# Fitting a minibinder to a tryptophan-bearing loop

A tryptophan, followed in the same loop by a methionine, a leucine and prolines, marks this site on a DUF7678 domain-containing protein from a marine sediment metagenome. The binder is a helical protein of 85 residues. All structures and binding outcomes here come from computation, and none has been measured.

Target sequence: MYSTLPRNATGDLYRLSGVFEIENVTGSAITGKTNDGLFDIQAVIGRRPMPAGIQGGRISLLRVYDSAGPVVHYNGGWMVLPKPGLHRDLLDSIVKAVA

Starting binder: SYEERVKRVINEMKEEAKKYEGDEDMKEYVKTVKNYIKELEKYVEERKNISEDEQEDLIQYLKKAKADIISILENMKRRKEAAKQ

In silico complex, binder last:
């Protein structure tokens, strides 16, 4: 089982599962939701840091939605900024998990 | 001083938004960024009497927020310019 996944991808999924419940993984794309059910999450996470990534990191696309719409949206650049507090903390946790 | 460092980063954020105030296509994003800065100011106000380590963490938090402000303004400017082509 574990031999069929890249080592770094397995580690990413393990660390991300501490931040949100992962529902689907397709290549570099990951979807899920927070355990409290408040947020849906979509991310594309590359193998290496890149200039187009959040903070020059590995996340090139991140969408976080609540019932009212997007609360975080990054796609090669910011489109919806995370409000300080809960939304920013979630972003920071995701970034840290795949650093 | 910590208070001076906070004021400096906040002022730098405001100056970034100010760069776009004359651009009609960017009005909604300038307003959004100004509101975001107000939320950051409230966030800082709620965190008085914090340790030196927490103060440094908050400064870095604000610097990341400033970089994100720069990113959204530049990204939306590029998208608006592309839409005119």
């Amino acid at each position: 089982m574990y031999s069929t996944l890249p080592r770094n991808a397995t580690g990413d999924l393990y660390r991300l599962s501490g931040v949100f419940e992962i529902e689907n993984v397709t290549g570099s794309a990951i979807t899920g939701k927070t355990n409290d059910g408040l947020f849906d999450i979509q991310a594309v996470i590359g193998r290496r840091p890149m200039p187009a990534g959040i903070q020059g990191g590995r996340i090139s696309l991140l969408r976080v939605y609540d019932s009212a719409g997007p609360v975080v949206h990054y796609n090669g650049g910011w489109m919806v900024l995370p409000k300080p507090g809960l939304h920013r903390d979630l972003l920071d946790s995701i970034v840290k998990a795949v650093a | 001083s910590y208070e001076e460092r906070v004021k400096r980063v906040i002022n730098e954020m405001k100056e970034e938004a100010k760069k776009y105030e004359g651009d009609e296509d960017m009005k909604e994003y300038v307003k959004t960024v100004k509101n975001y800065i107000k939320e950051l100011e409230k966030y800082v106000e709620e965190r008085k009497n914090i340790s030196e380590d927490e103060q440094e963490d908050l400064i870095q938090y604000l610097k990341k927020a400033k970089a994100d402000i720069i990113s959204i303004l530049e990204n939306m400017k590029r998208r608006k310019e592309a839409a005119k082509q």

The binder's second helix lies along the target's Leu81 to Gly85, while its third meets the target's Gly77 to Leu81, Pro84, Gly85 and helical Arg88. Each variant changes the working design, meaning the best binder so far, which begins as the starting sequence.

## Around the target's Trp78 and Met79

Problem: Does changing serine 71 to histidine and asparagine 75 to serine weaken predicted binding?

Solution: Yes, by a wide margin. Both original residues, on the third helix, hydrogen-bond to the backbone of the target's Trp78. Ser71 also touches that tryptophan, and Asn75 the target's Gly77. The variant has no reliable pose, so its contacts are unknown, though a bulkier and a shorter side chain could each miss that backbone.

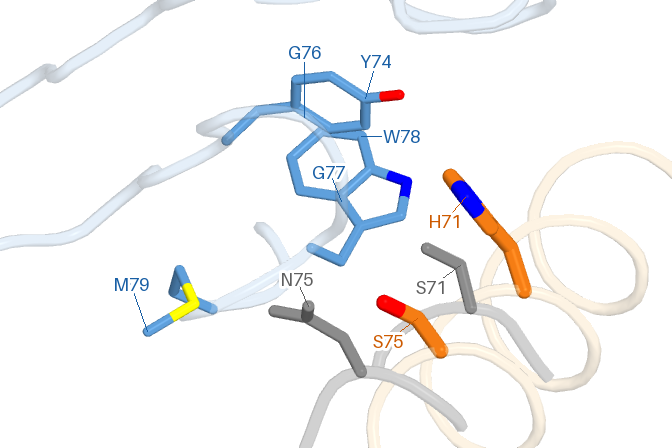
Serine 71 to histidine and asparagine 75 to serine near the target's Gly77 and Trp78, with old side chains gray, new ones orange and target residues blue. Here and below, any dashes link polar atoms that lie close in one sampled model; the description keeps to bonds found in a majority of the models.

Problem: Are glutamate 39 to glutamine and arginine 79 to lysine predicted to improve on the working design?

Solution: No, they are a large step backward. Glu39, on the second helix, lies against the target's Lys83 and Pro84, and Arg79, on the third, against its Met79. No trustworthy pose emerges. Losing a negative charge beside a lysine may hurt, as may losing arginine's broad, flat tip.

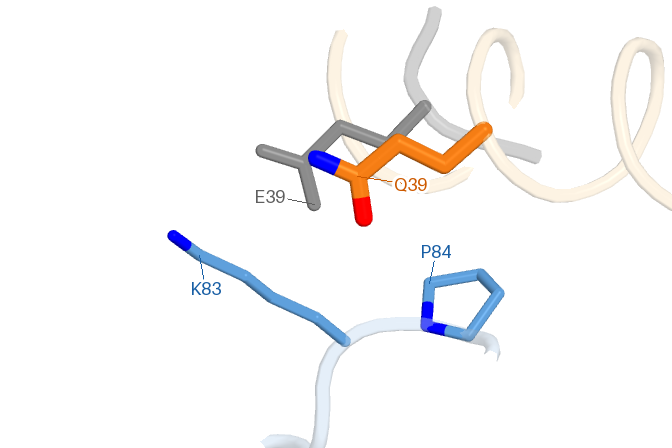
Glutamate 39 to glutamine beside the target's Lys83 and Pro84.

Problem: If the working design acquires leucine 40 to methionine and aspartate 68 to tyrosine, which way does modelled binding move?

Solution: Most likely far downward. Leu40 rests on the target's Pro84. Asp68, on the third helix, touches and hydrogen-bonds to the target's Trp78 and forms a salt bridge with its Arg88. The new pose is uncertain, but an uncharged tyrosine cannot supply that bridge.

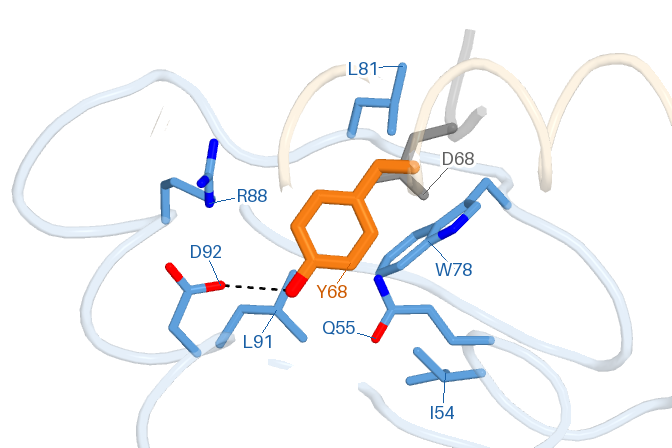
Aspartate 68 to tyrosine among the target's Trp78, Leu81 and Arg88.

Problem: Do tyrosine 29 to aspartate and methionine 76 to lysine make a weaker predicted binder?

Solution: No, a much stronger one, which becomes the working design. Position 29 makes no lasting target contact either way, and Lys76 leans on the target's Met79 as Met76 did, so the contacts leave the gain unexplained. Charged side chains may simply suit these positions better than hydrophobic ones.

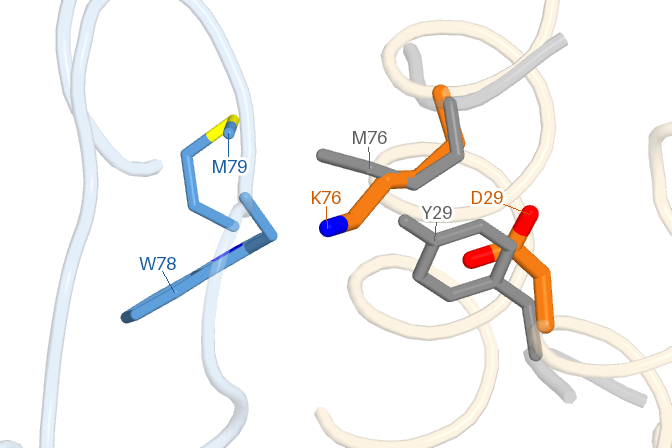
Methionine 76 to lysine and tyrosine 29 to aspartate, with the target's Trp78 and Met79.

## Along the target's Leu81 to Arg88

Problem: Is a variant with glutamate 39 to arginine and tyrosine 61 to valine an expected improvement?

Solution: No, it falls far behind. Arg39 still touches the target's Lys83 and Pro84, but sets positive charge beside positive charge. Tyr61, on the third helix, meets the target's Pro84 and Arg88 and hydrogen-bonds to its Gly85 backbone, whereas the short valine has no steady contact. The binder's Ser71 also loses hold of the target's Trp78. Repulsion and lost reach are both plausible causes.

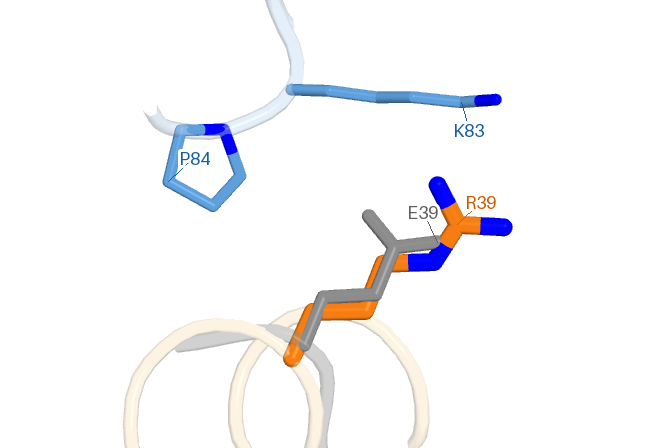
Glutamate 39 to arginine beside the target's Lys83 and Pro84.

Problem: Given leucine 40 to methionine and lysine 64 to serine, where does predicted binding go?

Solution: Steeply down, most likely. Met40 keeps the contact with the target's Pro84. Lys64 only grazes the target's Gln55 and Arg88, and Ser64 adds a hydrogen bond to that arginine. However, the binder's Tyr36 stops resting against the target's Pro82. Methionine at 40 appears in both this setback and an earlier one, which makes it a suspect, though never tested alone.

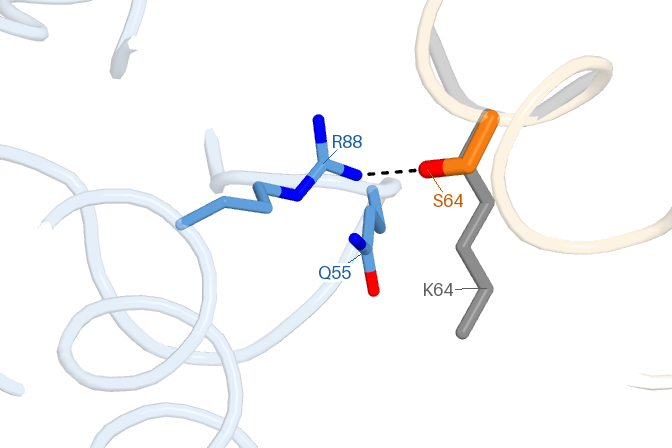
Lysine 64 to serine near the target's Gln55 and Arg88.

Problem: Do tyrosine 36 to arginine and tyrosine 43 to tryptophan weaken computed binding?

Solution: Yes, greatly. On the second helix, Tyr36 covers the target's Leu81 and Pro82 and hydrogen-bonds to the Pro82 backbone. Arg36 instead bonds to the Leu81 backbone and lies against Lys83. Trp43 touches the target's Pro84 as Tyr43 did, while the binder's Ser71 loses its backbone bond. An aromatic ring probably suits the leucine and proline surface better than a charged chain.

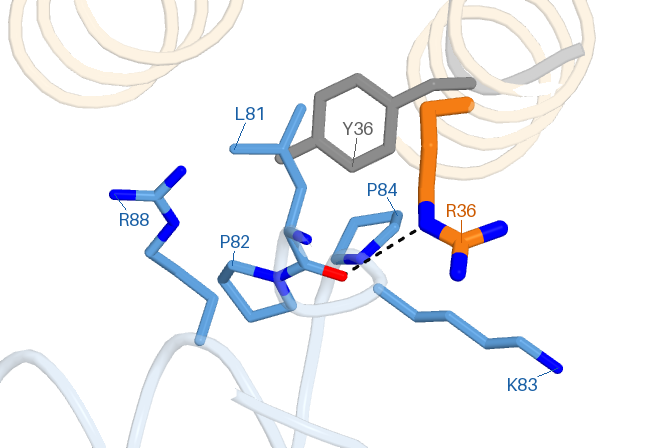
Tyrosine 36 to arginine along the target's Leu81, Pro82 and Lys83.

## The target's Trp78 and Arg88 and their neighbours

Problem: Are aspartate 68 to glutamate and isoleucine 72 to tyrosine predicted to be an improvement?

Solution: Yes, and both enter the working design. Glu68 keeps the salt bridge to the target's Arg88 and the contact with its Trp78, though not the hydrogen bond. Tyr72 meets the target's Trp78, Met79 and Leu81, as isoleucine did, and its broad ring may cover this hydrophobic patch more fully. The gain comes although the binder's Tyr61 loses its backbone bond and Lys64 now sits near the like-charged Arg88.

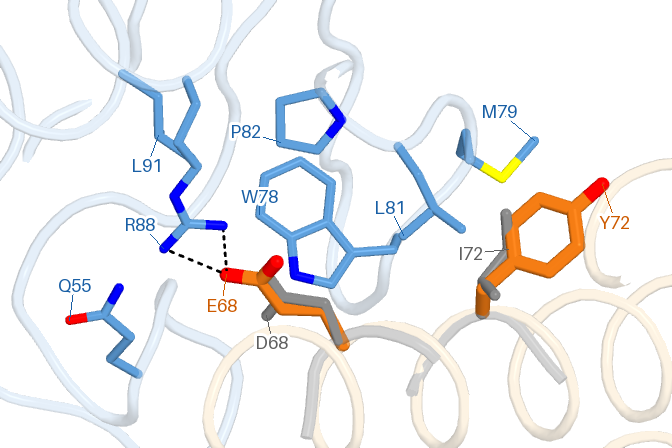
Aspartate 68 to glutamate and isoleucine 72 to tyrosine against the target's Trp78, Met79, Leu81 and Arg88.

Problem: Suppose the working design takes tyrosine 43 to asparagine and isoleucine 69 to threonine; how does modelled binding respond?

Solution: It most likely drops sharply. Asn43 still touches the target's Pro84, and position 69 just brushes its Leu81 before and after, but the binder's Tyr36 loses its close fit with Pro82. Both replacements are smaller and more polar, so they may loosen the interface or the binder's own fold.

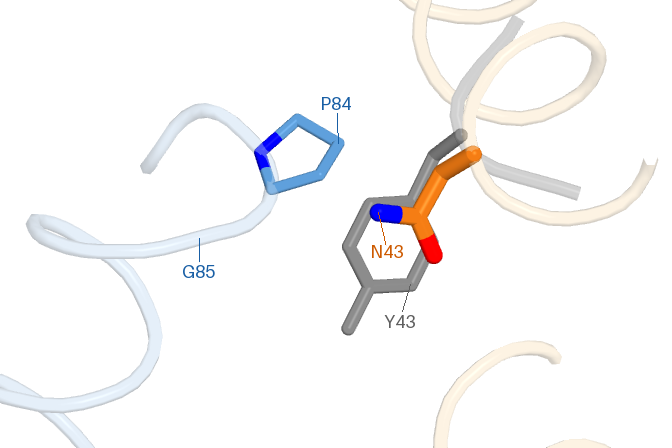
Tyrosine 43 to asparagine beside the target's Pro84 and Gly85.

Problem: Do lysine 64 to valine and lysine 76 to arginine weaken predicted binding?

Solution: No, it is about unchanged, and the working design stays. Valine removes the positive charge near the target's Arg88 but scarcely reaches that residue or Gln55. Arg76 only skims the target's Met79, where lysine sat closely. The effects may be small, or may cancel.

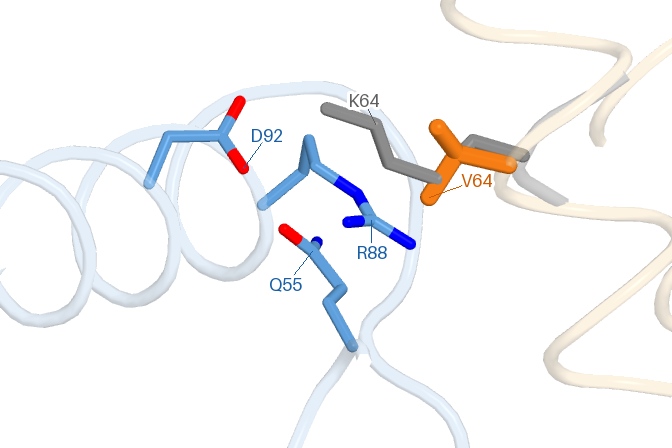
Lysine 64 to valine near the target's Gln55 and Arg88.

Problem: Is the variant with glutamate 68 to serine and serine 71 to lysine expected to beat the working design?

Solution: No, it is a major step back. Ser68 still touches the target's Trp78, but offers Arg88 only a hydrogen bond in place of the salt bridge. Lys71 lies against Trp78 and bonds to the backbone of the target's Pro51, abandoning serine's bond to the Trp78 backbone. The binder's Lys76 also leaves Met79. The new bonds appear to be poor substitutes.

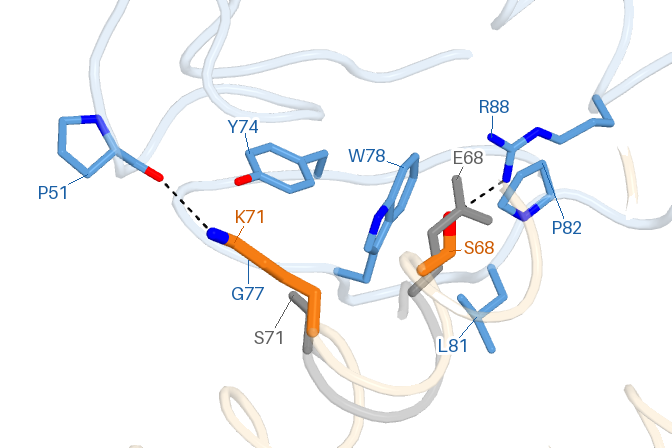
Glutamate 68 to serine and serine 71 to lysine near the target's Pro51, Trp78 and Arg88.

Problem: With glutamate 3 to lysine and glutamate 68 to aspartate, which way does computed binding move?

Solution: Probably nowhere, so neither is kept. Position 3, on the first helix, has no steady target contact. Asp68 retains the salt bridge to the target's Arg88 and regains the hydrogen bond to its Trp78. Either acid seems to serve, which suggests that Tyr72 supplied the earlier gain.

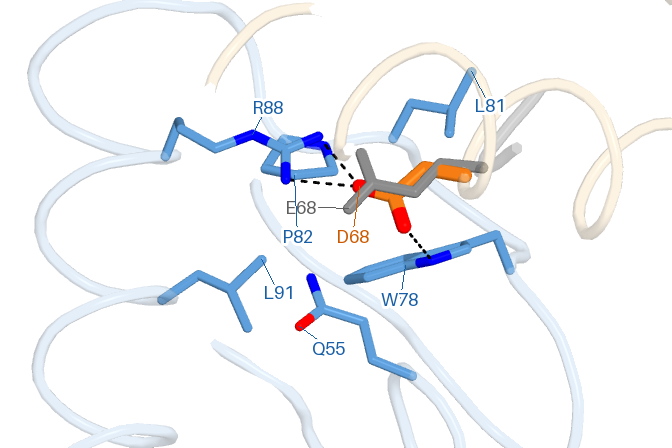
Glutamate 68 to aspartate near the target's Trp78 and Arg88.

## The first helix and the edges of the site

Problem: Do glutamate 3 to lysine and isoleucine 10 to leucine make a weaker predicted binder?

Solution: No, binding stays roughly level, and the working design stands. Neither first-helix position holds a target contact before or after, consistent with a supporting role for this helix.

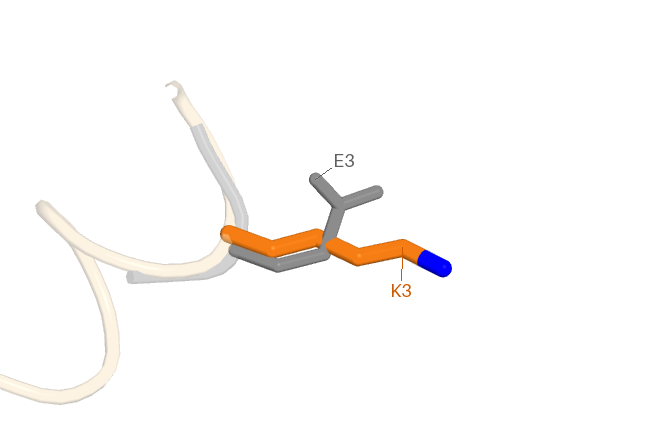
Glutamate 3 to lysine, with no target residue near enough to draw.

Problem: Are lysine 64 to leucine and serine 71 to asparagine a predicted improvement?

Solution: Yes, and this becomes the working design. Leu64 removes the like charge beside the target's Arg88 and settles against its Gln55, which valine hardly reached. Asn71 keeps the bond to the target's Trp78 backbone and also nestles against that residue, which serine had ceased to do. Either change, or both, could explain the gain.

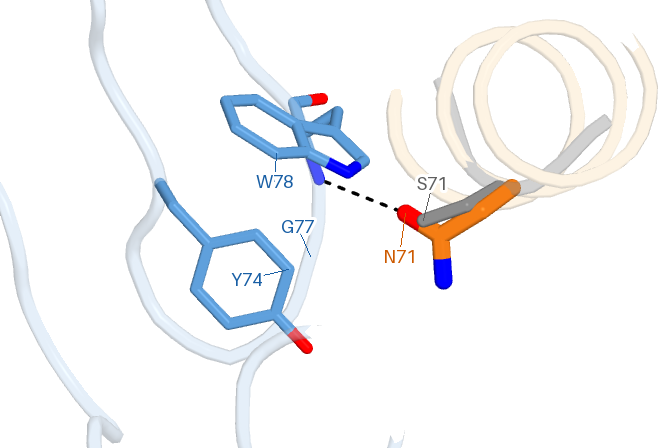
Serine 71 to asparagine beside the target's Gly77 and Trp78.

Problem: If leucine 40 to tyrosine and glutamate 68 to aspartate are introduced, where does modelled binding head?

Solution: Downward, most likely. Asp68 keeps its salt bridge and adds hydrogen bonds to the target's Gln55 and Trp78. Tyr40 extends from the target's Pro84 to Arg88, but the binder's Tyr43 and Tyr61 lose Pro84, and its Tyr36 shifts its backbone bond from Pro82 to Leu81. Since aspartate was tolerated before, crowding by the new ring is the likelier cause.

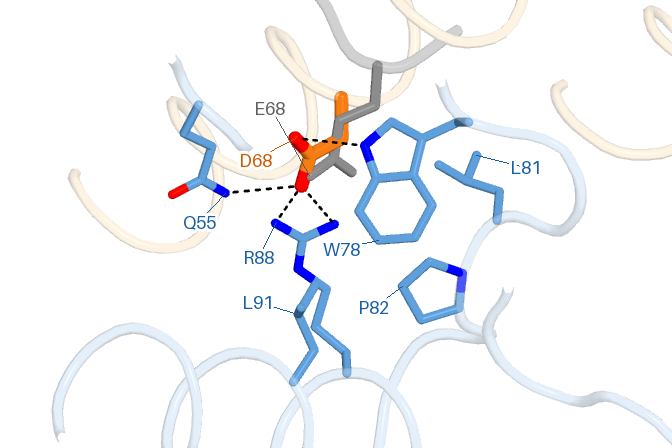
Glutamate 68 to aspartate among the target's Gln55, Trp78 and Arg88.

Problem: Do glutamate 39 to histidine and tyrosine 43 to leucine weaken expected binding?

Solution: Yes, it is weaker. His39 keeps the target's Pro84 but loses Lys83, Leu43 hardly reaches Pro84, and the binder's Tyr61 slips off it too. The loss may reflect the missing acid, a less enclosed proline, or both.

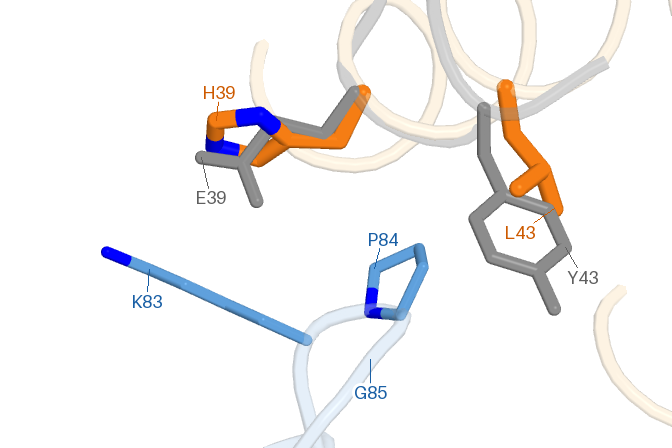
Glutamate 39 to histidine and tyrosine 43 to leucine near the target's Lys83, Pro84 and Gly85.

## What the target wants

The best design overall carries Asp29, Leu64, Glu68, Asn71, Tyr72 and Lys76. It has a confidently modelled interface and is predicted to bind far better than the start.

Final binder: SYEERVKRVINEMKEEAKKYEGDEDMKEDVKTVKNYIKELEKYVEERKNISEDEQEDLIQYLKLAKAEIINYLENKKRRKEAAKQ

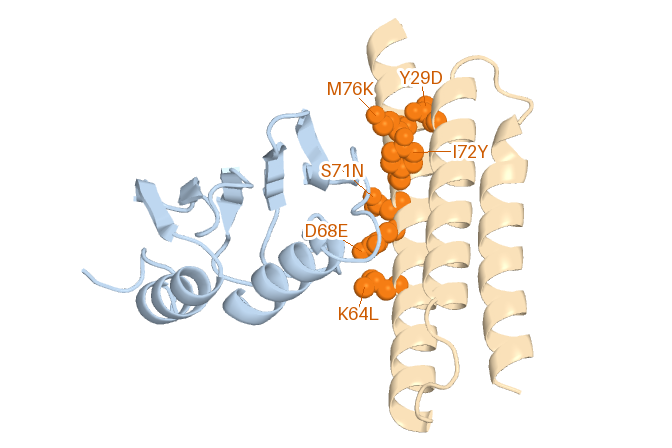
The whole final complex, with the target pale blue, the binder pale orange and side chains that differ from the start as orange spheres.

On the third helix, the predictions favor an acid at 68 to pair with the target's Arg88, and Tyr72 over its Trp78, Met79 and Leu81. They favor compact hydrogen-bonding side chains, Asn71 and Asn75, at the Trp78 backbone, long chains such as Lys76 and Arg79 along Met79, and Leu64 against Gln55.

For the target's proline-rich stretch, they favor Tyr36 across Leu81 and Pro82, Glu39 beside Lys83, and Leu40, Tyr43 and Tyr61 around Pro84. Since changes came in pairs, these preferences are inferences. The predictions argue against removing the acid at 39 or 68, placing histidine or lysine at 71, swapping Leu40 for methionine or tyrosine, and replacing the tyrosines that line the target's prolines.